The target is the SAM domain of human ankyrin repeat and SAM domain-containing protein 1A.

Target sequence: NSPPSVPSWLDSLGLQDYVHSFLSSGYSSIDTVKNLWELELVNVLKVQLLGHRKRIIASLADRPYEEP

Starting minibinder: SRLIRLLRKVYDLFIKADSAKELIKAIKKGSKEVDKFAKNASKKDMEIIEKVGEFLAKEHVNYYAKGDSKEDKELIKEGEKFIKKLKKLAKEK

All structures here are computed, so every effect on binding is a prediction rather than a measurement.

## Mutant 1

If I change binder phenylalanine 14 to glutamate, alanine 17 to aspartate and aspartate 18 to glutamine, does predicted binding go down? Yes, it drops sharply, and the starting design remains the incumbent.

Originally, the backbone of loop residue Ala17 hydrogen-bonds to target Lys54, which the other two residues graze. The mutant has no reliable placement. Acids near a lysine look attractive, but these replacements may disturb the end of binder helix 1.

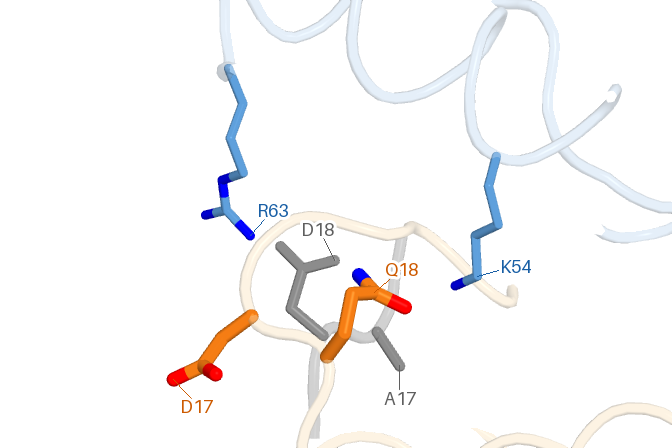
Aspartate 18 to glutamine and alanine 17 to aspartate near target Lys54 and Arg63, with old side chains overlaid in gray, new ones orange and target residues blue. These views use one predicted model apiece and draw its polar contacts as dashes; the description keeps to bonds found in a majority of the models.

## Mutant 2

Should I expect isoleucine 15 to methionine, serine 19 to aspartate and isoleucine 49 to alanine to boost binding? No, expect a steep decline.

Only binder Ile15 has steady contacts to lose: it rests against target Lys54 and Ile57, and its backbone hydrogen-bonds to that lysine. No convincing complex emerges. Flexible methionine may fit less snugly, though its effect is not isolated.

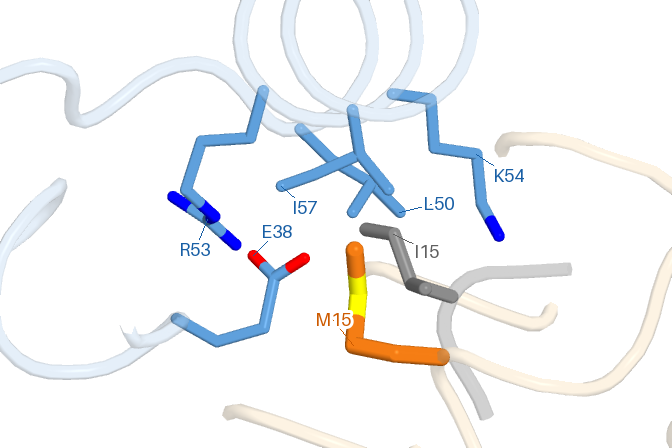
Isoleucine 15 to methionine near target Lys54 and Ile57.

## Mutant 3

Are isoleucine 15 to leucine, lysine 36 to glutamate and histidine 60 to tyrosine together affinity-enhancing, affinity-reducing or affinity-neutral? Strongly affinity-reducing, by prediction.

Binder His60, on helix 3, hydrogen-bonds to target Glu38 and leans on Leu50, while binder Lys36 has no lasting partner. Enlarging His60 while reshaping Ile15 alters two contact sites at once, which may be why docking becomes uncertain.

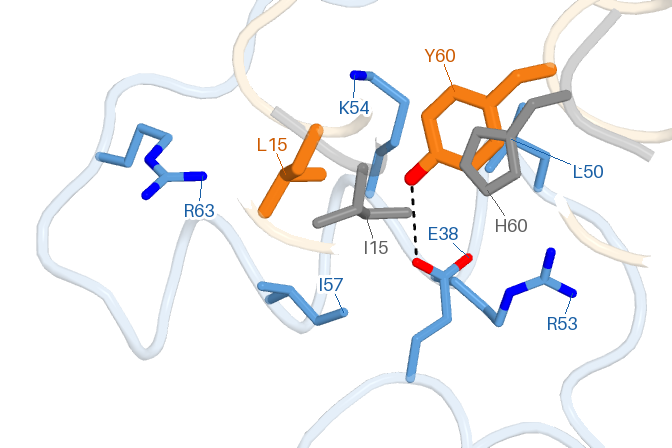
Isoleucine 15 to leucine and histidine 60 to tyrosine near target Glu38, Leu50 and Ile57.

## Mutant 4

If I introduce isoleucine 4 to threonine, isoleucine 49 to alanine and glycine 53 to leucine, does modelled binding fall? Yes, a long way.

Binder Ile4 only brushes target Trp37, and the other two have no steady target contact, so lost contacts hardly explain why the mutant finds no dependable position. Leucine in place of tiny glycine might crowd the binder's own helices.

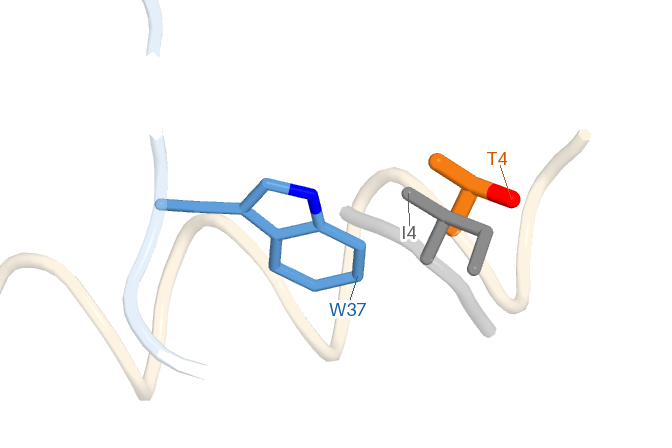
Isoleucine 4 to threonine beside target Trp37.

## Mutant 5

Should I expect a boost from leucine 13 to isoleucine, isoleucine 49 to alanine and valine 52 to glutamine? Yes, a boost is predicted, and this mutant becomes the incumbent.

Binder Gln52, on helix 3, gains a hydrogen bond to target Asn43 that valine's side chain cannot make. Positions 13 and 49 still lack steady target contacts. Meanwhile, binder Ile4, Leu7 and Arg8 settle against target Leu39, as binder Leu7 and Tyr11 leave target Trp37. The new bond may help, but the credit belongs to the set.

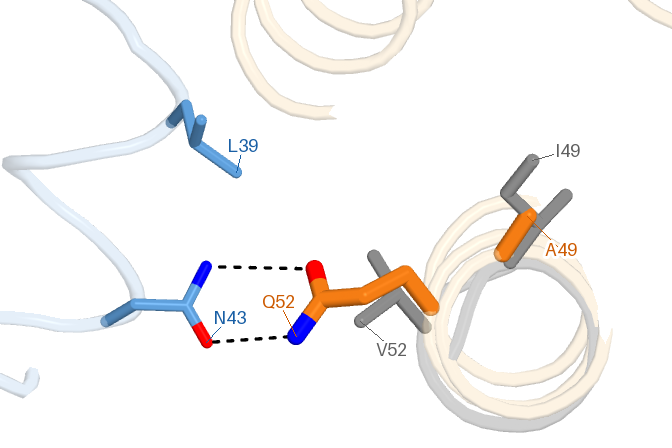
Valine 52 to glutamine and isoleucine 49 to alanine, old overlaid on new, with target Leu39 and Asn43.

## Mutant 6

How should I categorise arginine 8 to isoleucine, glutamine 52 to lysine and tyrosine 63 to lysine? As greatly reducing predicted affinity.

In the incumbent, binder Arg8 lies against target Trp37 and Leu39 and forms a salt bridge with Glu40. Binder Gln52 bonds to target Asn43, and binder Tyr63 covers target Leu50 and Gly51. The mutant cannot be placed with confidence, plausibly because it gives up a charge pair and a broad aromatic surface together.

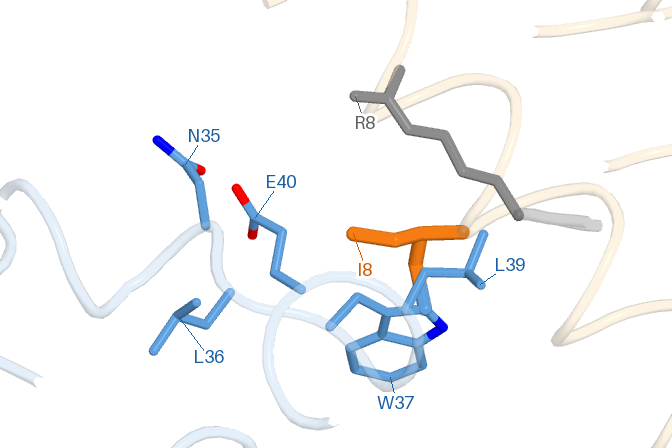
Arginine 8 to isoleucine near target Trp37, Leu39 and Glu40.

## Mutant 7

If I change isoleucine 4 to arginine, alanine 49 to valine and glutamate 59 to aspartate, does binding go down? Yes, it is predicted to drop.

The binder shifts. Its residue 4 trades target Leu39 for Trp37 and a salt bridge with Glu40, while its Val49 stays unengaged. Binder Glu59 touches target Leu49 and Leu50 and bonds to the latter's backbone; the shorter Asp59 instead pairs with target Arg53 and sits near Glu38. Repulsion between those acids may offset the new bridges.

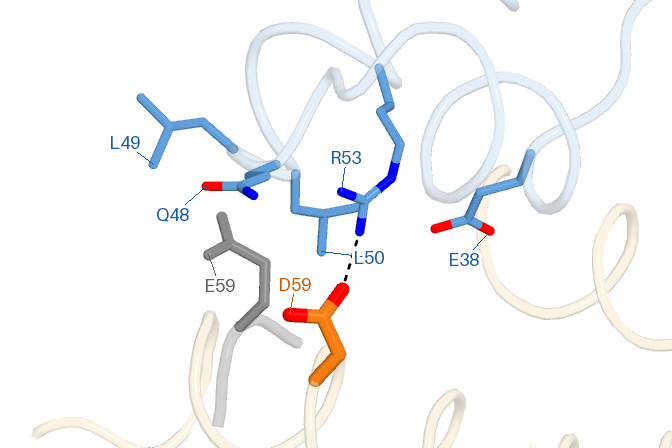
Glutamate 59 to aspartate near target Glu38, Leu50 and Arg53.

## Mutant 8

Should I expect isoleucine 4 to arginine and glutamate 59 to aspartate to help when joined by alanine 20 to lysine? No, expect a decline.

Binder Lys20, on helix 2, gains no stable partner. The binder shifts again, with the same salt bridges and with its Asp59 close to target Glu38. The repetition points toward the shared replacements without separating them.

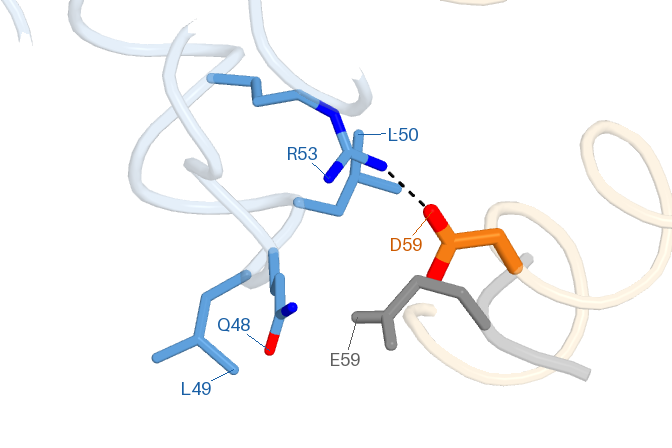
Glutamate 59 to aspartate near target Leu49, Leu50 and Arg53.

## Mutant 9

Is histidine 60 to valine alone affinity-enhancing, affinity-reducing or affinity-neutral? Severely affinity-reducing in the model.

The incumbent's His60 rests on target Leu50, and with valine no trustworthy arrangement appears. Being hydrophobic is apparently not enough: valine is shorter, has no side-chain hydrogen bonds and suits helices less well.

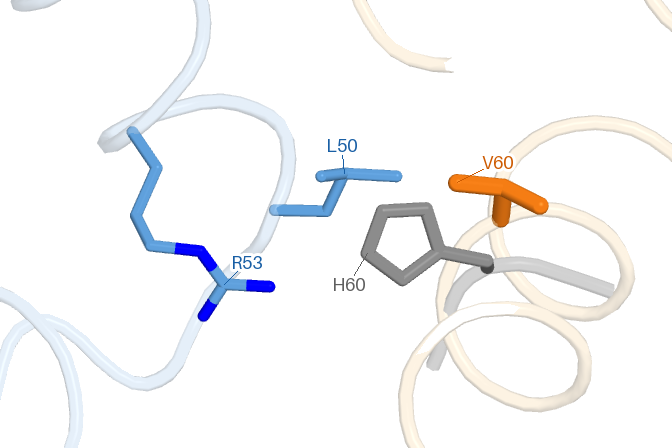
Histidine 60 to valine near target Leu50 and Arg53.

## Mutant 10

If I introduce isoleucine 15 to valine, glutamine 52 to histidine and glutamate 59 to aspartate, does computed binding weaken? Yes, it drops.

Binder Val15 keeps the backbone bond to target Lys54 but no longer packs against it. Binder residue 52 exchanges its bond to target Asn43 for contact with Leu39. Binder Asp59 again pairs with target Arg53 near Glu38, so reduced packing and repulsion could both contribute.

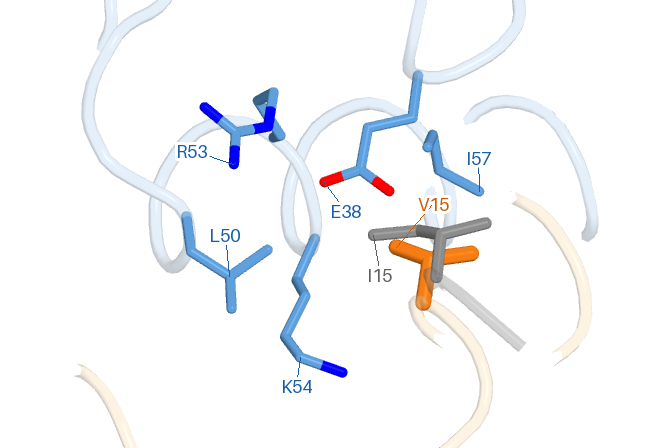
Isoleucine 15 to valine near target Glu38, Lys54 and Ile57.

## Mutant 11

Should I expect tighter binding from isoleucine 4 to threonine, leucine 56 to glutamate and glutamate 59 to aspartate? No, expect a large decline.

In the incumbent, Ile4 meets target Leu39, binder Glu59 meets target Leu49 and Leu50, and binder Leu56 has no steady partner. The mutant's docking is unresolved. An extra acid on helix 3 might worsen repulsion near target Glu38.

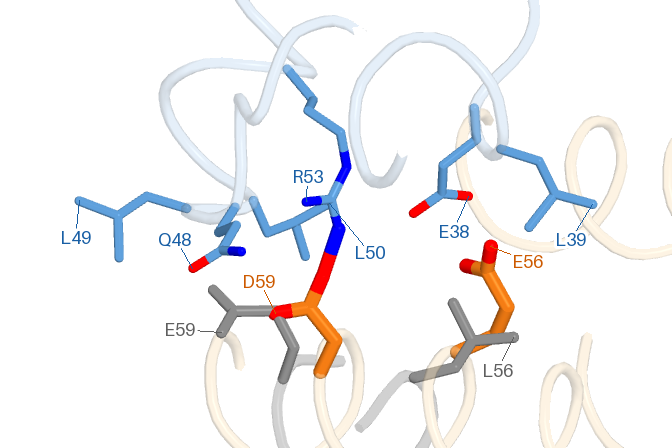
Glutamate 59 to aspartate and leucine 56 to glutamate near target Glu38, Leu39 and Arg53.

## Mutant 12

Which category fits glutamate 59 to proline? It is predicted to be strongly affinity-reducing.

Binder Pro59 loses the bond to the backbone of target Leu50 and only skims Leu50 and Arg53 as the binder moves. Proline also lacks the backbone hydrogen that a helix needs, so it may distort helix 3.

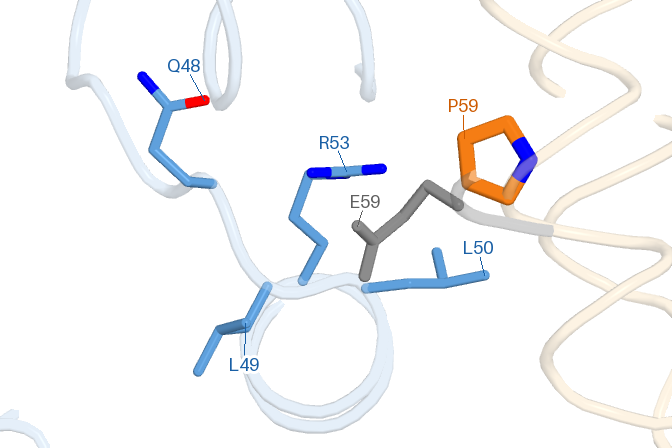
Glutamate 59 to proline near target Leu50 and Arg53.

## Mutant 13

If I change leucine 56 to glycine, does binding go down? No, predicted binding goes up, making this the incumbent.

Neither residue holds a steady target contact, so the effect seems indirect. Binder Leu7 regains target Trp37, binder Arg8 bonds to the backbone of target Asn35, and binder Ile15 reaches target Arg53. Binder residues 4, 7 and 8 release target Leu39. Removing bulk from helix 3 may let helix 1 sit better.

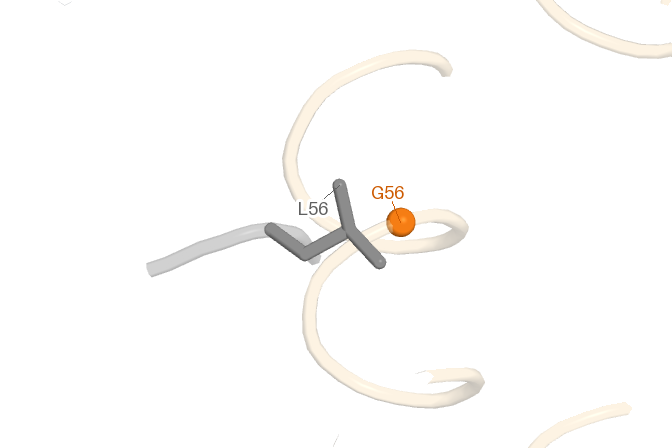
Leucine 56 to glycine, with no target residue close enough to draw.

## Mutant 14

Should I expect isoleucine 4 to threonine by itself to boost binding? No, expect essentially no change, and the incumbent keeps isoleucine.

Either side chain merely grazes target Trp37, leaving little to gain or lose. This suggests that its companions caused the declines in mutants 4 and 11, although those arise from different incumbents.

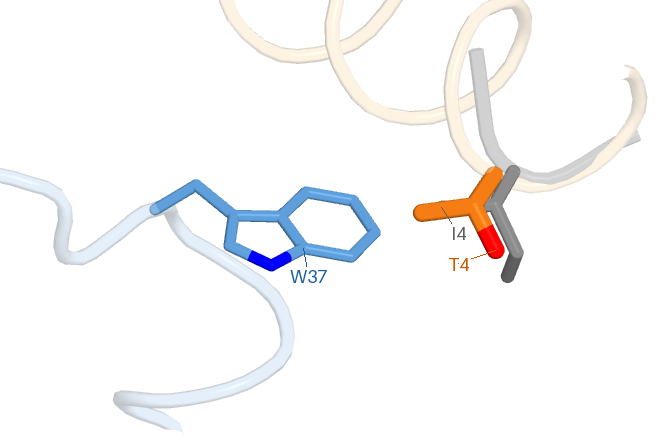
Isoleucine 4 to threonine beside target Trp37.

## Mutant 15

How should I categorise phenylalanine 14 to tryptophan, glutamate 54 to lysine and isoleucine 76 to arginine? As affinity-enhancing by prediction, so all three enter the incumbent.

Binder Trp14, like phenylalanine, only brushes target Lys54. Binder positions 54 and 76, on helices 3 and 4, have no lasting target contact before or after. The contacts do not explain this gain.

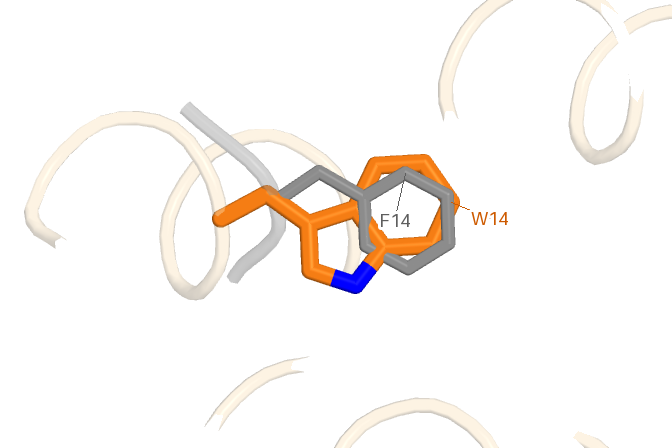
Phenylalanine 14 to tryptophan, with no target residue close enough to draw.

## What the target favors

Mutant 15 is the best design overall, predicted to be far better than the start. It combines the replacements from mutants 5, 13 and 15.

Final sequence: SRLIRLLRKVYDIWIKADSAKELIKAIKKGSKEVDKFAKNASKKDMEIAEKQGKFGAKEHVNYYAKGDSKEDKELRKEGEKFIKKLKKLAKEK

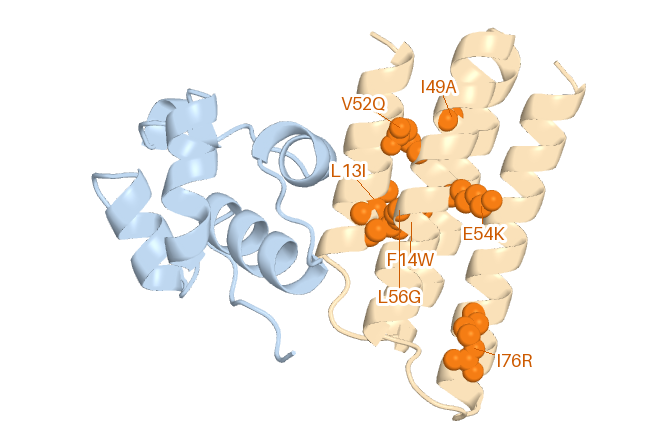
The final complex, with the target pale blue, the binder pale orange and side chains that differ from the start as orange spheres.

The predictions favor an interface carried by binder helices 1 and 3. On helix 1, Leu7 and the long Arg8 cover target Trp37, while binder Tyr11 lays its ring against target Glu38 and Leu39. The binder's branched, hydrophobic Ile15 nestles among target Glu38, Leu50, Arg53, Lys54 and Ile57. Target Lys54 takes hydrogen bonds from binder Tyr64 and the backbones of binder Ile15 and Ala17.

On helix 3, the favored design keeps aromatics at Phe55, against target Leu39 and Val42, and at binder Tyr63, over target Leu50, Gly51 and Lys54. Binder Gln52 ends up against target Leu39. Position 59 appears to want a long acid that reaches target Arg53, and position 60 a histidine that bonds to target Glu38 while touching Leu50. Glycine is preferred to leucine at 56.

The predictions argue most directly against proline at 59 and valine at 60. Combined replacements also caution against aspartate at 59, reshaping Ile15 or the loop after it, and giving up Arg8 and Tyr63.